# Shaping a nanobody to an archaeal glutaredoxin domain

A phenylalanine sits in a surface loop of our target, flanked by asparagines and close to a helix bearing isoleucine and methionine. The target is a glutaredoxin domain-containing protein from Candidatus Bathyarchaeota, and the binder is a nanobody. Every structure and binding change here is computed by a model that assesses predicted interfaces; none is measured.

Target: MKSGPRVYTLPDCPLCDSLKGWLRARGIEFEERPFDTEAQLDLIMRNVFGNPPVLEAESRVAPSEELFPGEVLDEERVMEVLRAEEA

Starting nanobody: QVQLVESGGGLVQAGGSLRLSCAASGSLSIILGMGWYRQAPGKERELVAAINIFGVTDYADSVKGRFTISRDNAKNTVYLQMNSLKPEDTAVYYCNFVTPDPRSPYLLIEQYWGKGTPVTVSS

Modelled complex:
Amino acid sequence: MKSGPRVYTLPDCPLCDSLKGWLRARGIEFEERPFDTEAQLDLIMRNVFGNPPVLEAESRVAPSEELFPGEVLDEERVMEVLRAEEA
Amino acid sequence: QVQLVESGGGLVQAGGSLRLSCAASGSLSIILGMGWYRQAPGKERELVAAINIFGVTDYADSVKGRFTISRDNAKNTVYLQMNSLKPEDTAVYYCNFVTPDPRSPYLLIEQYWGKGTPVTVSS
Repeated sequence: MKSGPRVYTLPDCPLCDSLKGWLRARGIEFEERPFDTEAQLDLIMRNVFGNPPVLEAESRVAPSEELFPGEVLDEERVMEVLRAEEA
Repeated sequence: QVQLVESGGGLVQAGGSLRLSCAASGSLSIILGMGWYRQAPGKERELVAAINIFGVTDYADSVKGRFTISRDNAKNTVYLQMNSLKPEDTAVYYCNFVTPDPRSPYLLIEQYWGKGTPVTVSS
């Protein structure tokens, strides 16, 4: 089932804004979901530990610690996660 | 301050077994997850195994069926049983504990890392 990528975010989150902006600049559509308690529990159940933004594709999920090493967006990592949608 | 102490690494011949342990010293709040990662020279750190507060485990494909993660909740200790070891398993192994960040109203997380324990598997 293909539902497109999802981004989990918080308000007042510069890294969240950076990821969303990067995706929009490349015409990549995504669903935004608040990083609320339900989202956190879902991610923990799947052994995904990390802080927002969290990028989720169909078979891969990556938290901000993977996407922003040293607070700098790792574009290759973002594309690696997005390519998991094609599997 | 919280320190994670790994033990159980060393030199072992291919086909052998090792059991890694990692315990937290100091005070930790609720532990949401624990894991083992490894890093061979010149390579990125990779996940080996993880276990969460619900007891759900996850393994790298390369270790499935050979490695088993477990935890002792009373001791805040995580274990990695490594069987049928291969030279490709040679790396420094790091344990990882994940807790809620007590300073955050959004249930953000904080991670703790051990200093690493070397494992060498000779042929």

Numbering runs sequentially along each chain, without an antibody scheme. Mutations are always in the binder, and each candidate is made from and compared with the incumbent, the best design so far.

## CDR2 and CDR3 around the phenylalanine loop

What happens with Val56Lys in CDR2 and Ile109Thr in CDR3? The predicted effect is about neutral, and the starting design stays. Position 56 bonds to the target's Asn47 through its backbone, which lysine can do too. Threonine gives up contact with the target's Gly50 but adds hydrogen bonds to Asn51 and the Phe49 backbone, perhaps an even trade.

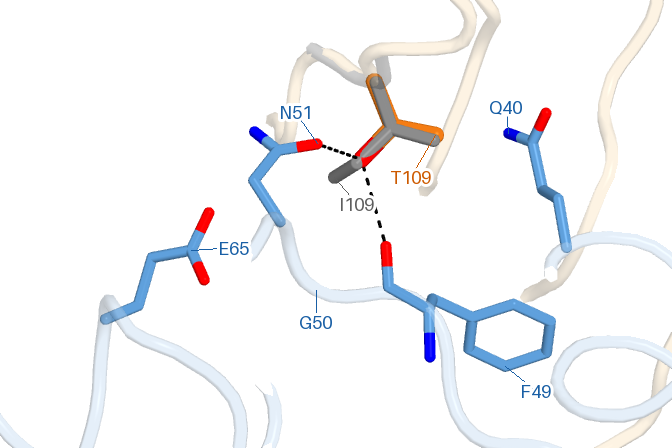
Ile109Thr beside the target's Phe49, Gly50 and Asn51, with the old side chain gray, the new one orange and target residues blue. Only one of the repeated predictions is pictured each time, with dashes for its possible hydrogen bonds; the text follows the consensus of the predictions, so the two can differ.

How does a candidate with Leu32Ile, Asn52Ala and Phe54Leu fare? It is far less likely to bind, by the model, which cannot place it reliably. Leu32, in CDR1, only grazed the target, while CDR2's Phe54 lay against the target's Met45. Its neighbor Asn52 hydrogen-bonded to the target's Asn47 and the backbone of Ile44 and Met45. Alanine has no polar side chain, making it a plausible but unproven culprit.

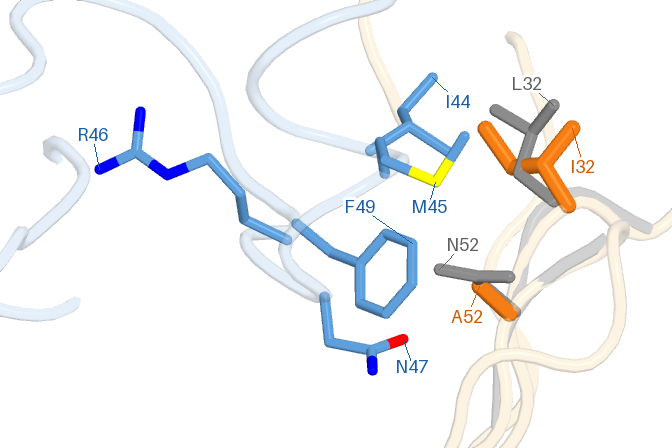
Asn52Ala and Leu32Ile, laid onto the earlier pose, near the target's Ile44, Met45, Asn47 and Phe49.

What about Ala50Ser in CDR2 with Leu108Ile in CDR3? The predicted effect is positive, and this candidate becomes the incumbent. Alanine merely rested against the target's Asn47, whereas serine hydrogen-bonds to it through hydroxyl and backbone, though the binder's Asn52 loses its own backbone bond there. Ile108 keeps the target's Asn51 and Pro52 but leaves Phe35. A polar partner for Asn47 may explain the gain, but neither mutation is isolated.

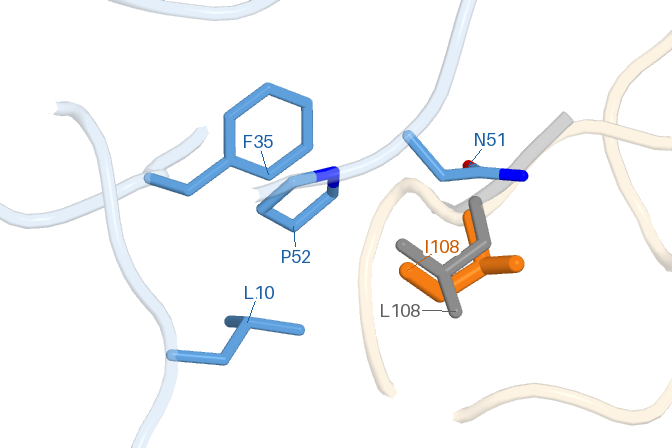
Leu108Ile among the target's Leu10, Phe35, Asn51 and Pro52.

Suppose Ser50Ala is paired with Ile109Phe? The result is a predicted loss. The aromatic ring reaches the target's Ile44 while keeping Phe49 and Gly50, but alanine surrenders serine's hydrogen bonds to Asn47. The extra nonpolar contact may not repay that cost.

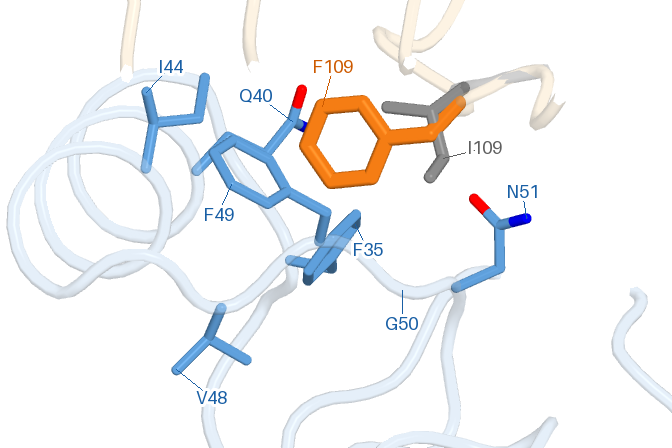
Ile109Phe near the target's Ile44, Phe49, Gly50 and Asn51.

And Ile109Arg alone? This candidate is more likely to bind, by the model, and takes over. Isoleucine touched the target's Phe49 and Gly50. Arginine lies along Phe35, Ile44 and Asn51 and hydrogen-bonds to Gln40 and the Phe49 backbone, while its own backbone still holds Asn51. A long nonpolar stem with a polar tip seems to suit this mixed surface.

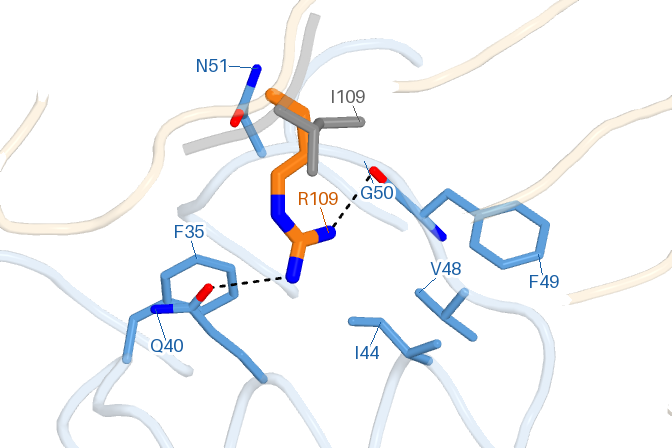
Ile109Arg among the target's Phe35, Gln40, Ile44, Phe49 and Asn51.

Where do Asn52Arg, Thr57Asp and Arg109Lys lead? They bring a large predicted loss and no dependable binding arrangement. Thr57, in CDR2, had only brushed the target's Asn47, but the other positions supplied hydrogen bonds. Arginine may be too long for position 52, and lysine keeps the charge at 109 without arginine's broad bonding group.

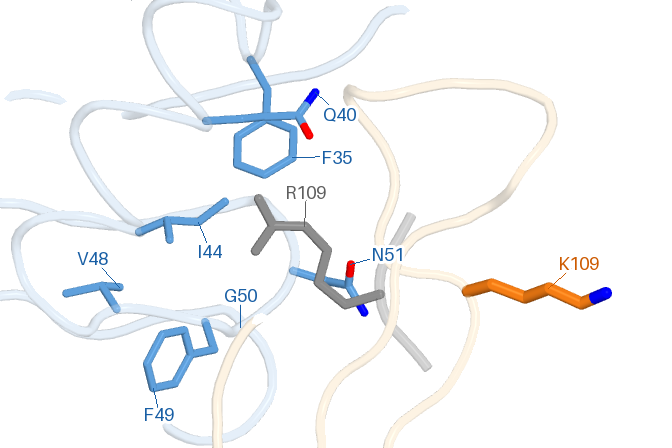
Arg109Lys, laid onto the earlier pose, near the target's Gln40, Phe49 and Asn51.

What do Asn52His and Phe54Leu do together? Their predicted effect is strongly negative. Histidine still touches the target's Met45, Asn47 and Phe49, but asparagine's hydrogen bonds vanish. Leucine keeps the target's Met45 and misses Leu41, which phenylalanine had reached in the incumbent. Either loss could matter.

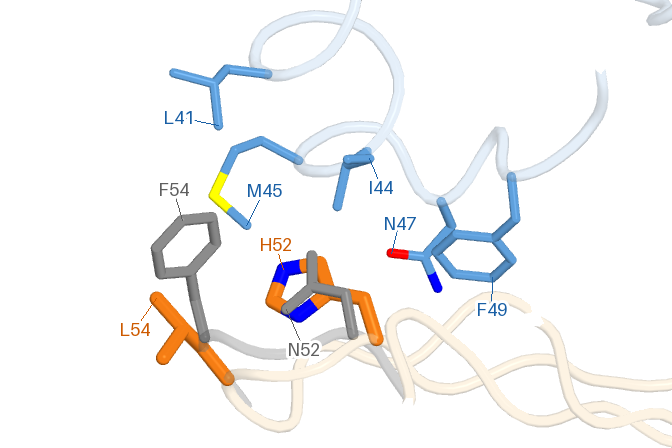
Asn52His and Phe54Leu beside the target's Leu41, Met45, Asn47 and Phe49.

## The CDR3 stretch and the edge of CDR1

What follows from Gly33Lys in CDR1 with Arg109Ile? The predicted loss is large, and the model finds no convincing complex. Isoleucine forfeits arginine's polar contacts, yet earlier designs docked with it. Suspicion therefore falls on position 33, where glycine sat just within reach of the target's Phe49 and lysine may not fit.

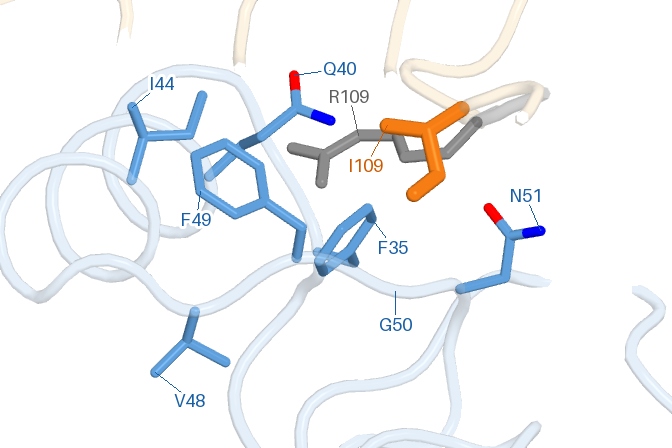
Arg109Ile near the target's Phe35, Gln40, Ile44 and Phe49.

How about Tyr106Pro, Leu107Arg and Arg109Tyr, all in CDR3? They give a predicted gain and a new incumbent. Pro106 keeps the target's Leu10 and adds Cys13, giving up Pro11 and a backbone bond to Gln40. Position 107 stays marginal. Tyr109 loses arginine's side-chain bonds but spreads over the target's Phe35, Ile44 and Phe49 through Asn51.

Nearby, the binder's Ile108 gains the target's Phe35 and a backbone bond to Asn51, and the binder's Gln111 bonds to the Phe49 backbone. Proline may stiffen the loop favorably, though the credit cannot be divided.

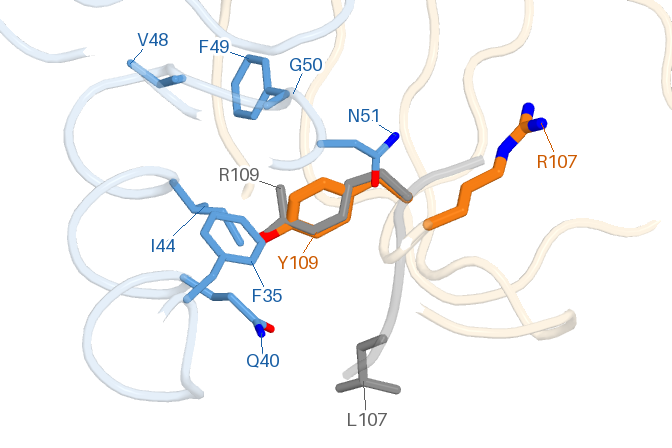
Arg109Tyr and Leu107Arg near the target's Phe35, Ile44, Phe49 and Asn51.

What if Tyr109Arg now comes with Glu110Lys? The predicted effect is positive, so these mutations are carried forward. Arginine leaves the target's Phe35 and Ile44 but restores hydrogen bonds to Gln40 and the Phe49 backbone, while the binder's Gln111 lets go. Position 110 has no lasting contact before or after. Its charge reversal might help at a distance on this acidic target, but that is conjecture.

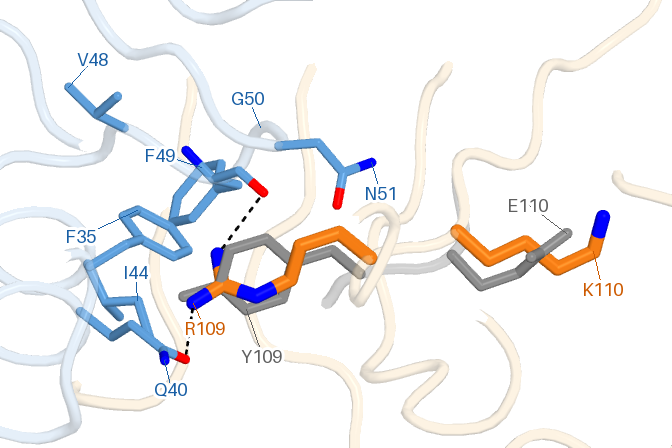
Tyr109Arg and Glu110Lys near the target's Gln40, Phe49, Gly50 and Asn51.

What does Gly33Phe do by itself? It makes the nanobody far less likely to bind, by the model, with no credible placement left. Glycine only skimmed the target's Phe49, so its value probably lies in leaving room or allowing a particular backbone shape.

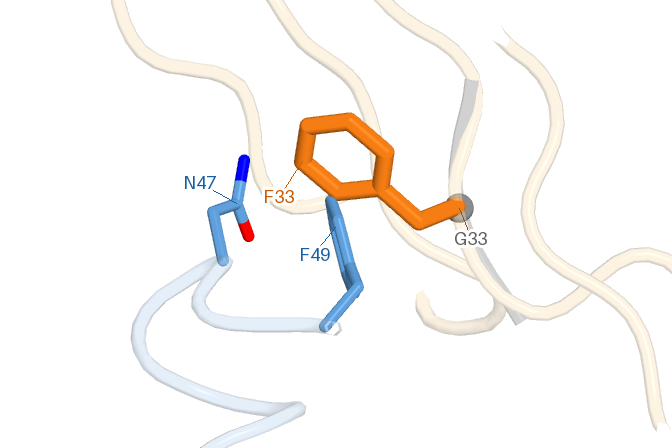
Gly33Phe, laid onto the earlier pose, beside the target's Asn47 and Phe49.

How do Phe54Tyr and Pro106Phe compare with the incumbent? They produce a large predicted loss. Tyrosine preserves contact with the target's Leu41 and Met45, but Phe106 abandons Leu10 and Cys13 for a backbone bond to Gln40. The binder's Ile108 also loses its hold on the target's Leu10, Phe35 and Asn51, suggesting that CDR3 has shifted.

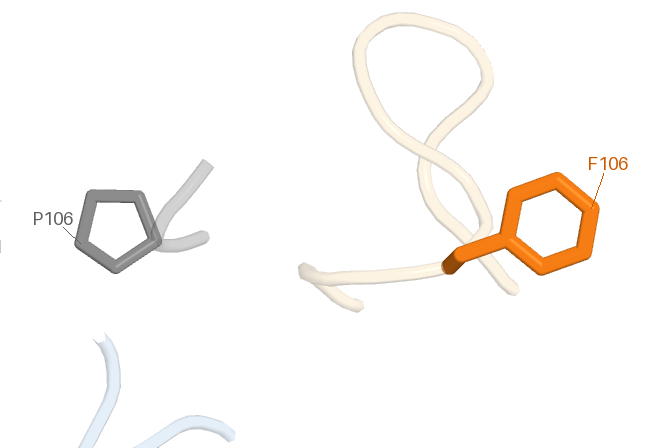
Pro106Phe, with the old binder laid onto the new pose and no target residue close enough to draw.

What comes of Ser50Asp with Ile108Tyr? The predicted effect is sharply negative. Aspartate still bonds to the target's Asn47, but serine's backbone bond is gone and a charge now lies against the target's Phe49. Tyr108 retains only Leu10, dropping Phe35 and Asn51, and the binder's Pro106 slips off the target's Cys13. Both replacements may be too large.

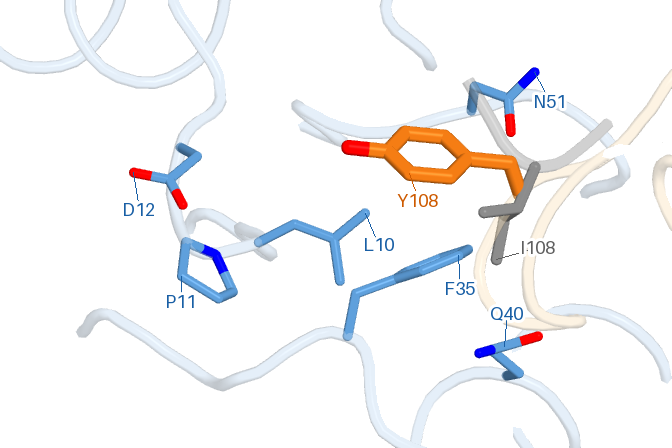
Ile108Tyr near the target's Leu10, Phe35 and Asn51.

And a candidate combining Gly33His, Asn52Asp and Pro106Gly? It is much less likely to bind, by the model, and has no trustworthy docked structure. Histidine could crowd the target's Phe49, aspartate removes the donor facing the target's helix, and glycine removes the ring that met Leu10 and Cys13. Their shares are unknown.

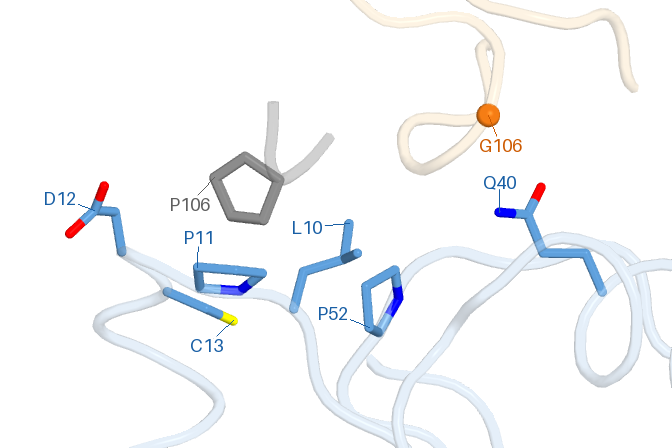
Pro106Gly, laid onto the earlier pose, near the target's Leu10 and Cys13.

What happens to CDR3 with Pro106Gly, Arg107Leu and Arg109Thr? The outcome is a predicted loss. Leu107 engages the target from Phe35 through Thr37 and at Gln40, where arginine hardly touched anything. But Gly106 loses contact, Thr109 no longer reaches Gln40, and the binder's Ile108 leaves the target's Leu10 and Phe35. New contacts at one position apparently fail to offset those lost around it.

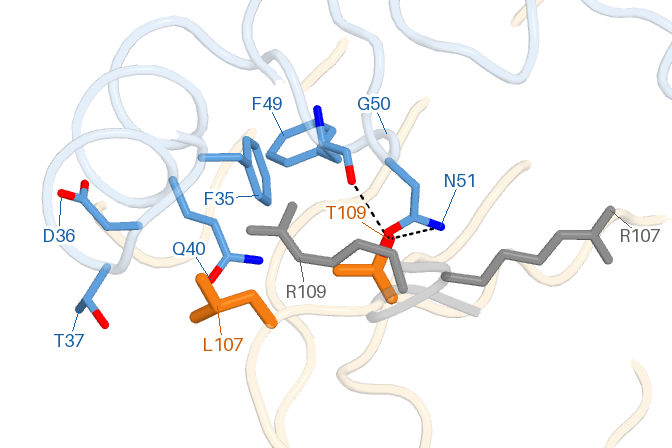
Arg109Thr and Arg107Leu near the target's Phe35, Thr37, Gln40 and Asn51.

## Around the target's Asn47 and Phe49

What is the effect of Ile51Arg in CDR2 with Val98Ile in CDR3? The predicted effect is negative. Position 51 remains at the fringe of the target's Asn47 and Phe49, and position 98 still meets Phe49. The binder's Ser50, however, loses its backbone bond to Asn47, perhaps through a small displacement.

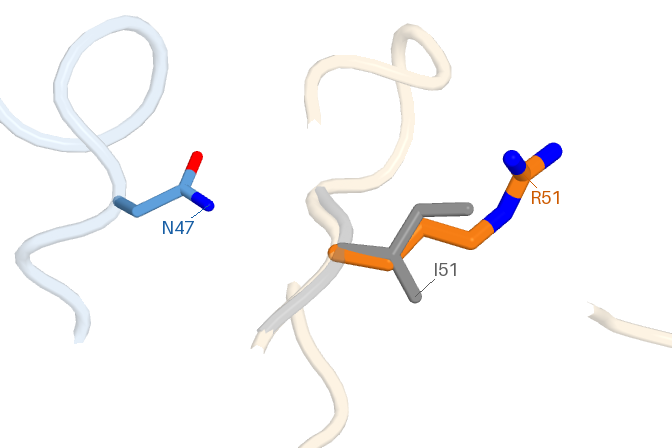
Ile51Arg beside the target's Asn47.

Suppose we make Ser50Ala and Ile108Leu, restoring the starting residues? There is a large predicted loss. Leucine matches isoleucine's contacts with the target's Leu10, Phe35 and Asn51, while alanine again forfeits the hydrogen bonds to Asn47. That points toward serine, although the contacts may not account for the size of the drop.

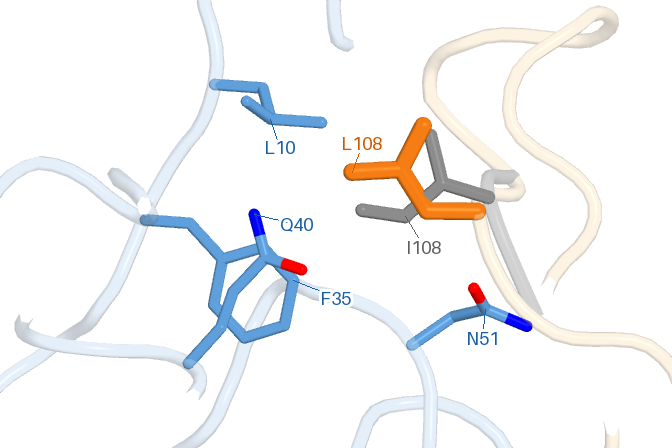
Ile108Leu among the target's Leu10, Phe35, Gln40 and Asn51.

What about Asn52Asp alone? The predicted effect is strongly negative, and no reliable complex emerges. Aspartate has nearly asparagine's shape but cannot donate hydrogen bonds to the backbone carbonyls of the target's Ile44 and Met45. Together with alanine, arginine and histidine, this suggests a need for a neutral donor of just the right size.

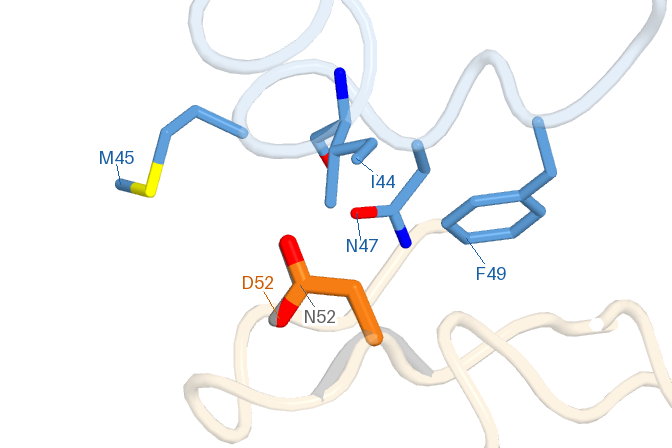
Asn52Asp, laid onto the earlier pose, near the target's Ile44, Met45, Asn47 and Phe49.

How does Asp58Pro in CDR2 fare alongside Val98Ile? This candidate is far less likely to bind, by the model. Proline touches the target's Asn47 more closely than aspartate did, and Ile98 keeps Phe49, yet the binder's Ser50 again loses its backbone bond. The shared Val98Ile may be responsible for that, with proline possibly distorting the strand as well.

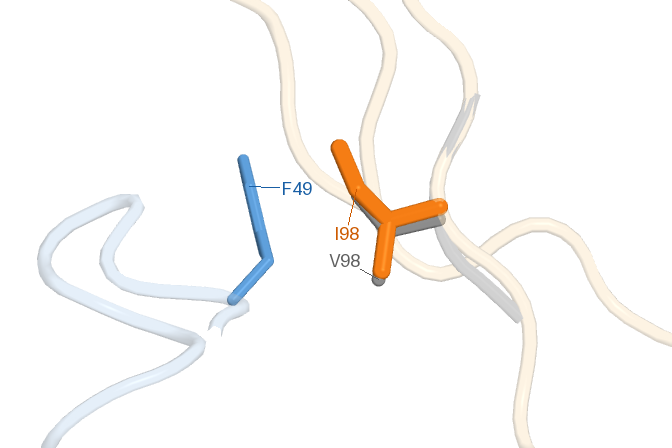
Val98Ile beside the target's Phe49.

## The whole interface

The best design is the incumbent carrying Ala50Ser, Tyr106Pro, Leu107Arg, Leu108Ile, Ile109Arg and Glu110Lys. Its modelled interface is confident, and it represents a large predicted gain over the start.

Final nanobody: QVQLVESGGGLVQAGGSLRLSCAASGSLSIILGMGWYRQAPGKERELVASINIFGVTDYADSVKGRFTISRDNAKNTVYLQMNSLKPEDTAVYYCNFVTPDPRSPPRIRKQYWGKGTPVTVSS

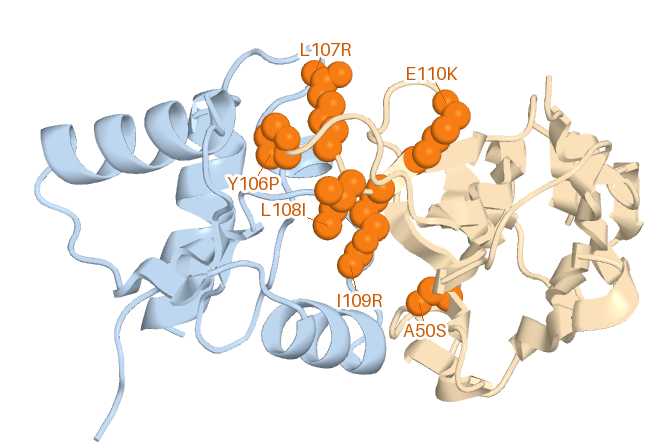
The final complex, with the target pale blue, the binder pale orange and side chains that differ from the start as orange spheres.

What does this target want? The predictions favor compact, neutral hydrogen bonding around its Asn47, supplied by the binder's Asn52 and Ser50 and the backbone at 56. The binder's Phe54 covers the target's Leu41 and Met45, Val98 meets its Phe49, and framework Glu44 keeps a salt bridge to its Arg77.

Along CDR3, they favor proline at 106 against the target's Leu10 and Cys13, an aliphatic side chain at 108 against Leu10 and Phe35, and arginine at 109 reaching Gln40 and the Phe49 backbone. The case for Arg107 and Lys110 is weaker, since neither has a firm contact or a separate test.

The clearest things to avoid, by the model, are bulk at the binder's Gly33 and any replacement of Asn52. Combined mutations also caution against removing Ser50 or Pro106, or enlarging Val98 or Ile108.